Interviewer: This site on a Kingella surface-adhesin E family protein, possibly a single domain of it, mixes aromatic and aliphatic side chains with polar and charged ones. How does a nanobody cover the greasy parts while satisfying the rest?

The target sequence is MKKLSVLLCLLGLSGTGWAESLIIIGITNDGVLYGDLSSRTPNRAWFVYNYTKPQKLPFNPRKFYTQVKFYVEINCSTRQLAILTSISYSRSGRVIDNQTPQYPQLSYVTPGTWGEDMYQFVCHSYPQ

The starting nanobody is EVQLVESGGGLVQAGGSLRLSCVASGIEIFFHTMAWYRQPPGNERDWVATIALMRTEYADSVKGRFTVSRDNAKNTLYLQMNSLEPEDTATYYCWDNNNDIWGQGTLVTVSS

This is the structural model for those sequences.
Amino acid sequence: MKKLSVLLCLLGLSGTGWAESLIIIGITNDGVLYGDLSSRTPNRAWFVYNYTKPQKLPFNPRKFYTQVKFYVEINCSTRQLAILTSISYSRSGRVIDNQTPQYPQLSYVTPGTWGEDMYQFVCHSYPQ
Amino acid sequence: EVQLVESGGGLVQAGGSLRLSCVASGIEIFFHTMAWYRQPPGNERDWVATIALMRTEYADSVKGRFTVSRDNAKNTLYLQMNSLEPEDTATYYCWDNNNDIWGQGTLVTVSS
Repeated sequence: MKKLSVLLCLLGLSGTGWAESLIIIGITNDGVLYGDLSSRTPNRAWFVYNYTKPQKLPFNPRKFYTQVKFYVEINCSTRQLAILTSISYSRSGRVIDNQTPQYPQLSYVTPGTWGEDMYQFVCHSYPQ
Repeated sequence: EVQLVESGGGLVQAGGSLRLSCVASGIEIFFHTMAWYRQPPGNERDWVATIALMRTEYADSVKGRFTVSRDNAKNTLYLQMNSLEPEDTATYYCWDNNNDIWGQGTLVTVSS
């Protein structure tokens, strides 16, 4: 599945997003990536990744998750991002795992990857 | 199509270090649970380490000596192996839990 260009919807027009504040920013072979408009600041936003199939939690294989929500900080001038928090949810919406590292790792945004989709969502779709 | 290609194995003396790489294509490894397994000669495949989002876990036998990591920009999973022992001799495999896909493996031999 190829990446889909994200369009900001006005007057009730929307892409393939299902929540009022979530819009599709990328599609992969095994999931859909969303940006959360209501959480967006000049350098941060929540993102959601929905898997097409349930995923086993490797540290407790009796538990499954279908969705990960994560909070990302992006430096728009240096094209670096850091994931501040990640939360995994079951199909019923229960929290299965929740991680907030004390020292988040920086990654460079690479064109053609999920990081570019997040970068565009925060940095090029937000008025400065 | 998902592919995993391991590299970096070889012969090393006890006490030495190696870094294994697993280059992935057809997936974004950040969104997947990725793991290293090893198969000692004549034995079954044993779990070594797992990375899932921001969480890592290690088998007791390697804890403190091995570190799993990934470089999302290169879509590559790493296993840094320090203080190697002859008991670490095995073929090491990269595994994508989400797709149940294995690499072909890379042989590590630790001599005394």

Designer: It uses all three CDR loops, numbered here sequentially along the chain. Every structure and binding effect we discuss is a model's prediction, with no laboratory measurement behind it.

Interviewer: What does the step combining F31L, A52D, M54A and N98T do?

Designer: In CDR1, F31 touches the target's Y49, Y51, F70 and W114. In CDR2, A52 meets target P58, and M54 meets I83, S86 and P101. In CDR3, N98 hydrogen-bonds to target Q55. The variant runs about level with the start in silico and is not kept. L31 loses packing against Y51, D52 approaches the target's like-charged D97, and A54 retains only P101. New contacts from the binder's F30 and L53 may compensate.

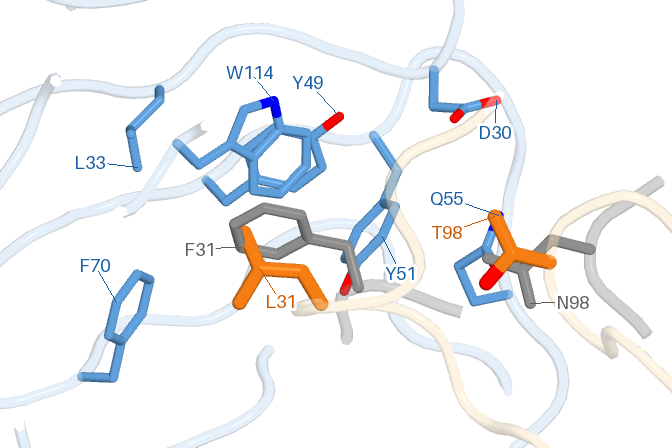
F31L and N98T near target Y49, Y51, Q55, F70 and W114, with old side chains gray, new ones orange and target residues blue. These views use one predicted model apiece and draw its polar contacts as dashes; the text follows the consensus of the predictions, so the two can differ.

Interviewer: And M54L alone?

Designer: It replaces the methionine lying against target I83, S86 and P101. The result outperforms the start in silico and becomes the working design. Leucine keeps those partners and adds T85 and Q99, so its branched shape probably fills this patch better.

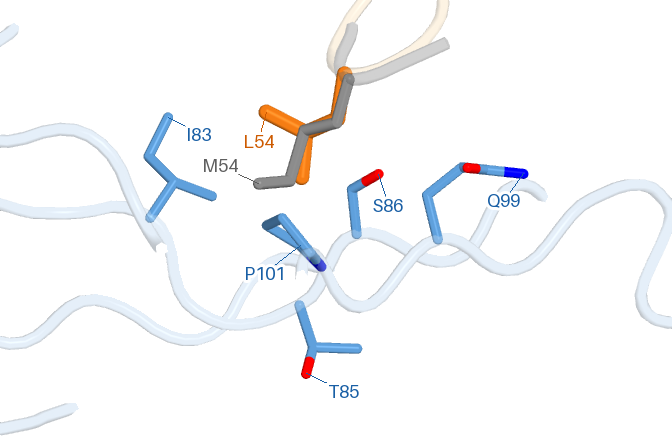
M54L with target I83, T85, S86, Q99 and P101.

Interviewer: What about E57M in CDR2?

Designer: E57 rests against target F59. In silico, the change underperforms the working design. Methionine still meets F59 but finds no new partner, and the binder's T50 loses target P58. Extra hydrophobicity apparently buys nothing here.

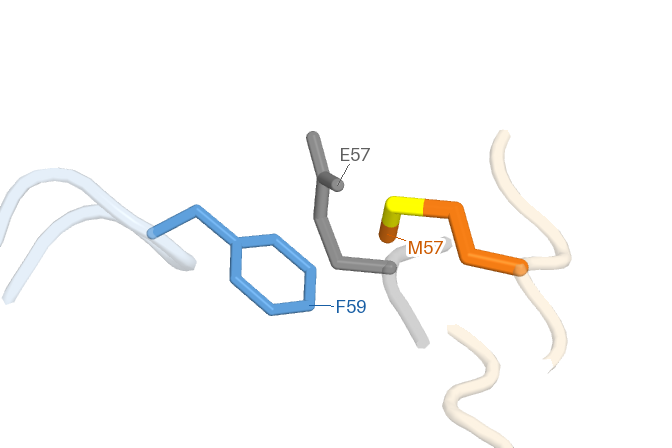
E57M beside target F59.

Interviewer: How does F30L fare?

Designer: The binder's F30, in CDR1, contacts target I83 and W114. Leucine underperforms in silico. It holds I83 but loses W114, which suggests that reaching the tryptophan matters.

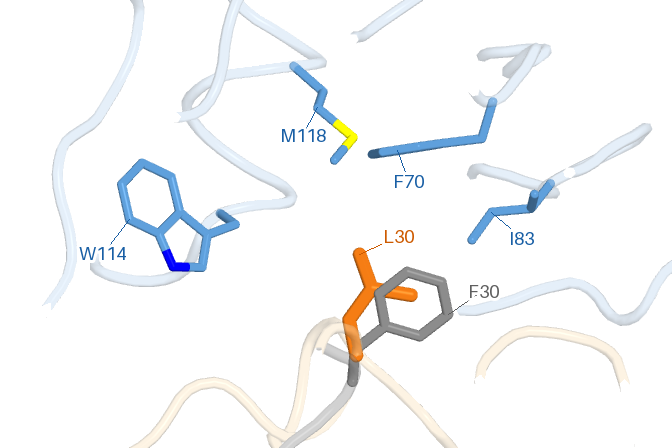
F30L with target F70, I83, W114 and M118.

Interviewer: Suppose E28D, E57S, N97G and N99S come together.

Designer: E28 in CDR1 touches target W114 and E57 touches F59, while the binder's N97 and N99 in CDR3 have no lasting partners. This set underperforms in silico. D28 and S57 keep the same contacts and the CDR3 pair gains none, but F31 loses packing with target Y51, and T50 with F59. No single change can be blamed.

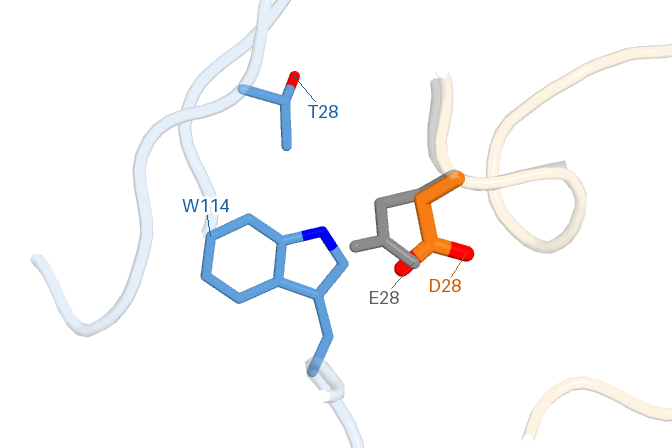
E28D near target T28 and W114.

Interviewer: What does F31L do by itself?

Designer: F31 nestles among target Y49, Y51, F70 and W114, with a backbone hydrogen bond to Y51. We get a design that underperforms in silico. The hydrogen bond survives, but packing against Y51 and F70 goes. The smaller side chain seems to fill the aromatic cluster less well in this setting.

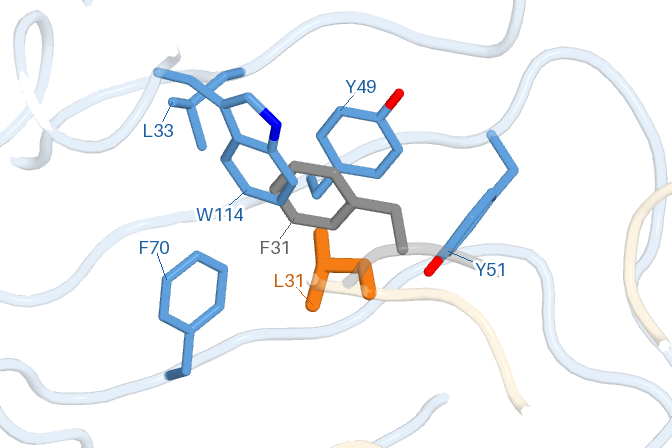
F31L among target L33, Y49, Y51, F70 and W114.

Interviewer: And E28F?

Designer: The glutamate's partner is target W114. With phenylalanine, the design roughly matches the working design in silico, so E28 stays. The ring adds target T28, L33 and Y49, but the binder's L54 loses I83 and G26 loses its backbone hydrogen bond to N29. Gains and losses may cancel.

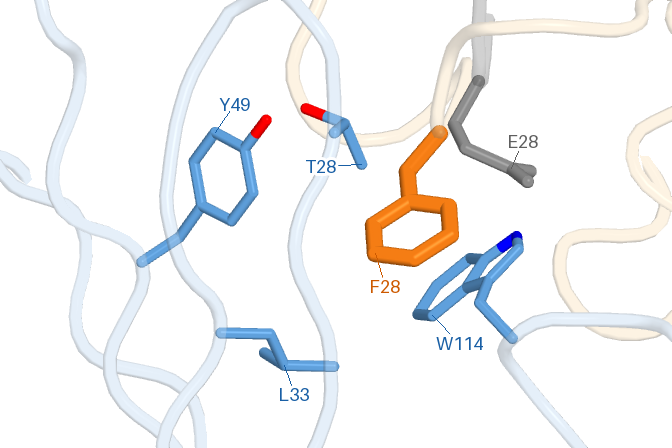
E28F with target T28, L33, Y49 and W114.

Interviewer: What happens with F30W?

Designer: That enlarges the ring touching target I83 and W114. It underperforms by a wide margin in silico. The model cannot place the binder reliably, leaving no contacts to read. Plausibly the indole is too bulky.

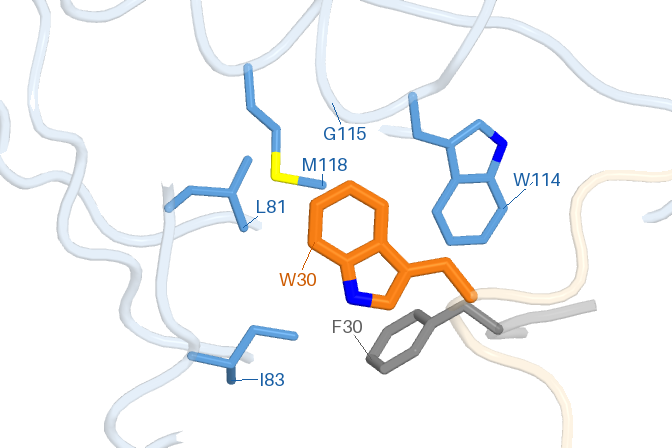
F30W near target L81, I83, W114, G115 and M118.

Interviewer: How about F31S?

Designer: It removes the ring from among target Y49, Y51, F70 and W114. In silico, serine underperforms severely, and no dependable binding arrangement emerges. A small polar group would probably leave that aromatic surface uncovered.

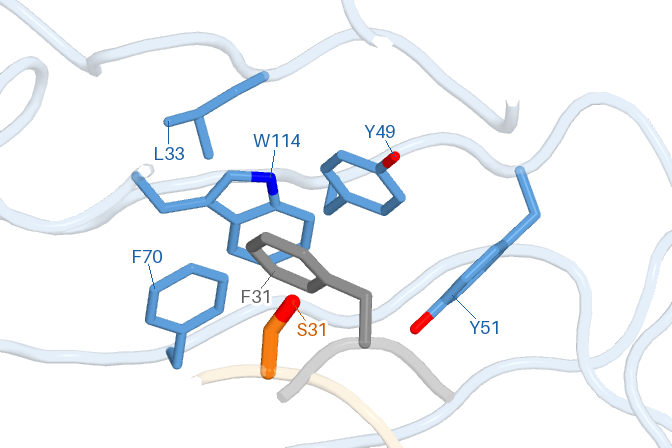
F31S with target L33, Y49, Y51, F70 and W114.

Interviewer: Where does L54F lead?

Designer: L54 sits against target I83, T85, S86, Q99 and P101. Phenylalanine heavily underperforms in silico, and the binder's placement becomes uncertain. I infer that the patch accepts an aliphatic chain more readily than a broad, rigid ring.

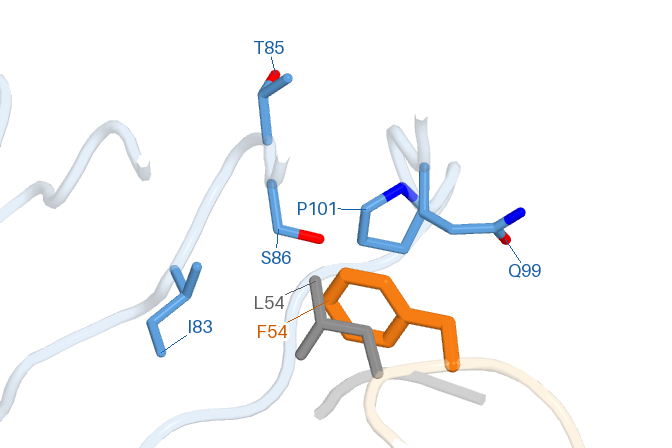
L54F with target I83, T85, S86, Q99 and P101.

Interviewer: Take E28D, F31L, E57S and N98T as one step.

Designer: The old residues meet the target's W114, aromatic cluster, F59 and Q55, respectively. Together the changes underperform in silico. Yet D28 and S57 gain hydrogen bonds to the target backbone at W114 and P58, and T98 adds target D30. L31 loses Y51 packing, but the contacts don't clearly explain the result.

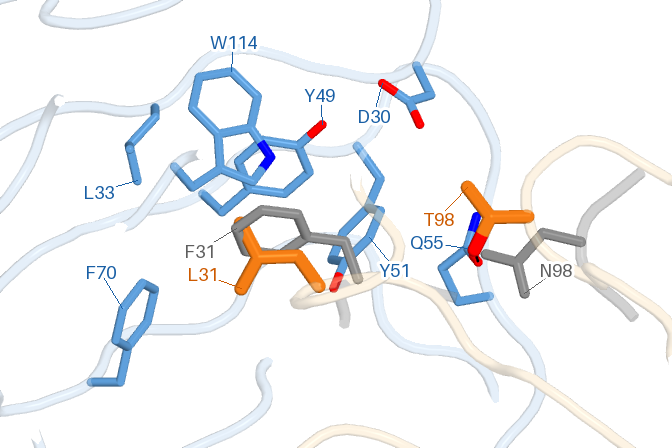
F31L and N98T near target D30, Y49, Y51, Q55, F70 and W114.

Interviewer: And F31L, L54A, E57D and N98T?

Designer: Again F31 occupies the aromatic cluster, E57 meets target F59 and N98 bonds to Q55, while L54 covers the patch around I83. This combination underperforms the working design in silico. D57 and T98 keep their partners, but L31 loses Y51 packing and A54 gives up T85, S86 and Q99. The thinner packing is a plausible cause, though this step isolates nothing.

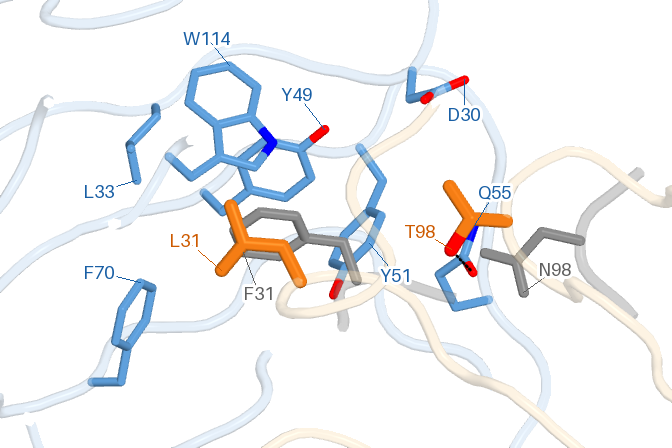
F31L and N98T with target L33, Y49, Y51, Q55, F70 and W114.

Interviewer: What of L53V in CDR2?

Designer: L53 leans on target V68. Valine underperforms drastically in silico, yielding no trustworthy model of the complex. It is shorter and branches closer to the backbone, so it may lack the reach or disturb the loop.

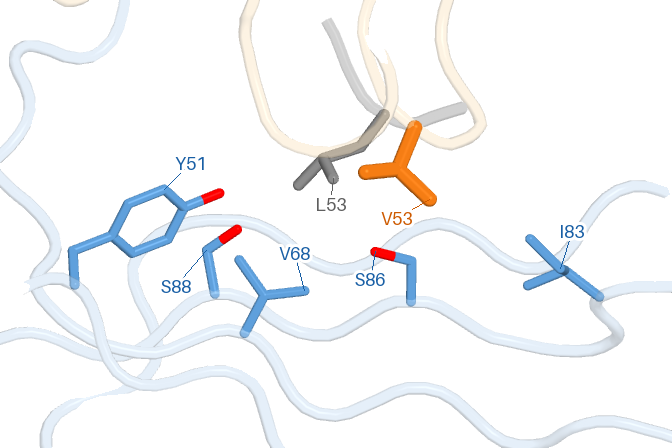
L53V near target Y51, V68, I83, S86 and S88.

Interviewer: What does N97Q do?

Designer: The binder's N97 has no consistent contact with the target. Glutamine outperforms it in silico, and the working design now carries M54L and N97Q. Q97 hydrogen-bonds to the backbone of target K56, and neighbouring N98 packs against Q55. The extra methylene likely brings the amide within reach.

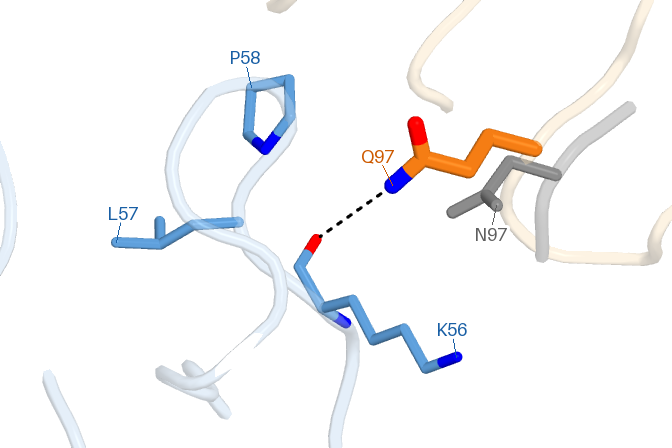
N97Q beside target K56, L57 and P58.

Interviewer: How does F30M compare?

Designer: In this working design, F30 touches target F70, I83 and W114. In silico, methionine underperforms by a long way. It keeps F70 and I83 but trades W114 for M118. As with leucine, losing the tryptophan may be the cost.

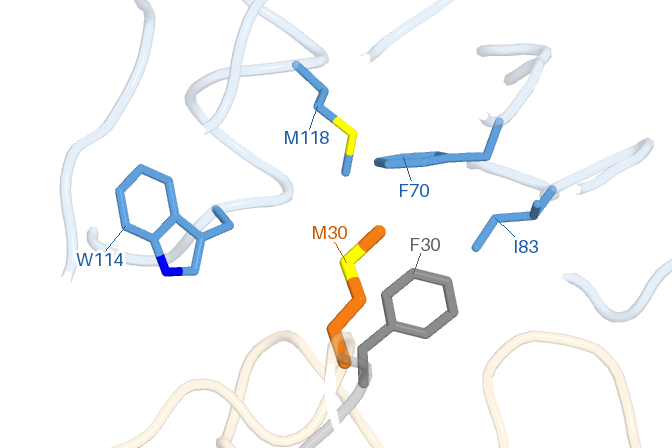
F30M with target F70, I83, W114 and M118.

Interviewer: Consider F31V, L53I, E57T and N98I.

Designer: F31 contacts the aromatic cluster and target L33, L53 meets V68 and S86, E57 meets F59, and N98 bonds to Q55. The group greatly underperforms in silico, and the model settles on no convincing complex. All the replacements branch near the backbone, which might strain the loops, and isoleucine cannot make N98's side-chain hydrogen bond. Their effects can't be separated.

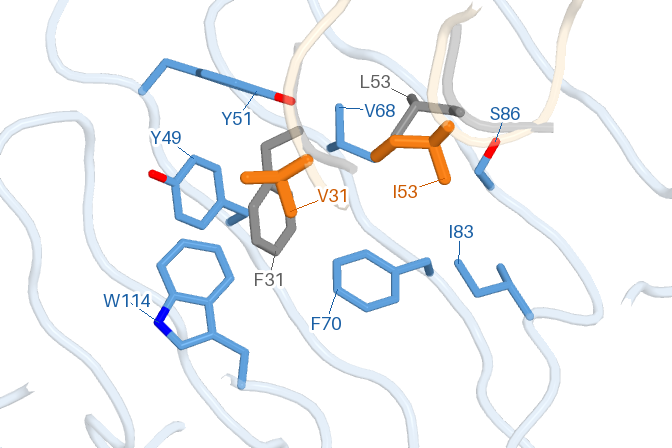
F31V and L53I near target Y49, Y51, V68, F70, I83, S86 and W114.

Interviewer: And E28D, F30M, F31L and N98T?

Designer: E28 touches target W114, F30 touches F70, I83 and W114, F31 fills the aromatic cluster, and N98 bonds to Q55. This set outperforms the working design in silico and is carried forward. D28 forms a salt bridge with target K3, hydrogen-bonds to the W114 backbone and adds M1 and T113. M30 loses F70 but reaches I83, W114 and M118. L31 holds Y49, F70, W114 and the backbone bond to Y51, while T98 keeps Q55 and packs against target D30 and Y51.

F30M and F31L each underperform alone, so the changes seem to depend on one another. Perhaps the slimmer side chains let CDR1 settle differently while T98 takes over packing against Y51, but no single change earns the credit.

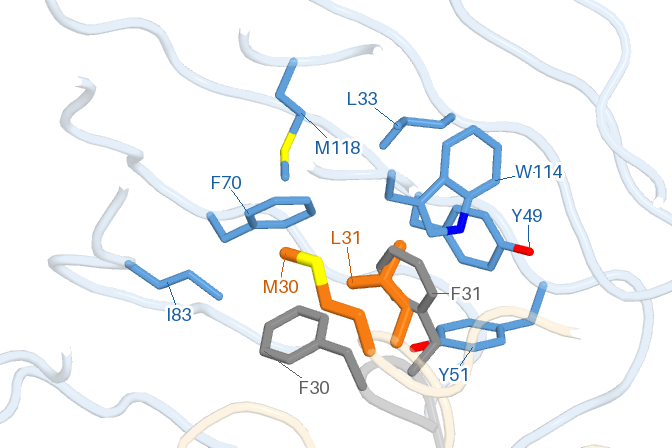
F31L and F30M among target L33, Y49, Y51, F70, I83, W114 and M118.

Interviewer: Which design is best overall?

Designer: That one, carrying E28D, F30M, F31L, M54L, N97Q and N98T. It far outperforms the start in silico, with a confidently predicted interface.

Its sequence is EVQLVESGGGLVQAGGSLRLSCVASGIDIMLHTMAWYRQPPGNERDWVATIALLRTEYADSVKGRFTVSRDNAKNTLYLQMNSLEPEDTATYYCWDQTNDIWGQGTLVTVSS

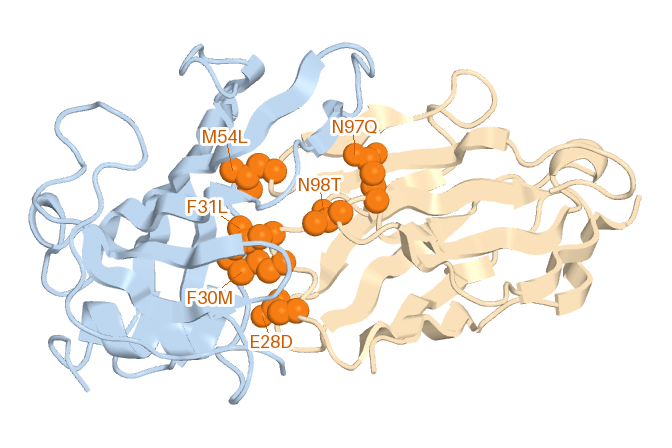
The whole final complex, with the target pale blue, the binder pale orange and side chains that differ from the start as orange spheres.

Interviewer: So what does this target want from a binder?

Designer: The predictions favor sizeable hydrophobic side chains at binder positions 30 and 31, covering target I83, W114, Y49 and F70. Phenylalanines serve, while methionine and leucine do better only as a pair accompanied by D28 and T98. In CDR2 they favor leucine at both 53 and 54.

Around that core, the best model has polar partners: D28 for target K3, H32 for target D30, R55 for target D97, Q97 for the K56 backbone and T98 for target Q55. E57 stays beside F59.

The predictions argue against tryptophan at 30, serine at 31, valine at 53, phenylalanine at 54 and methionine at 57. They also warn against counting on added contacts, or judging a CDR1 change apart from its neighbours.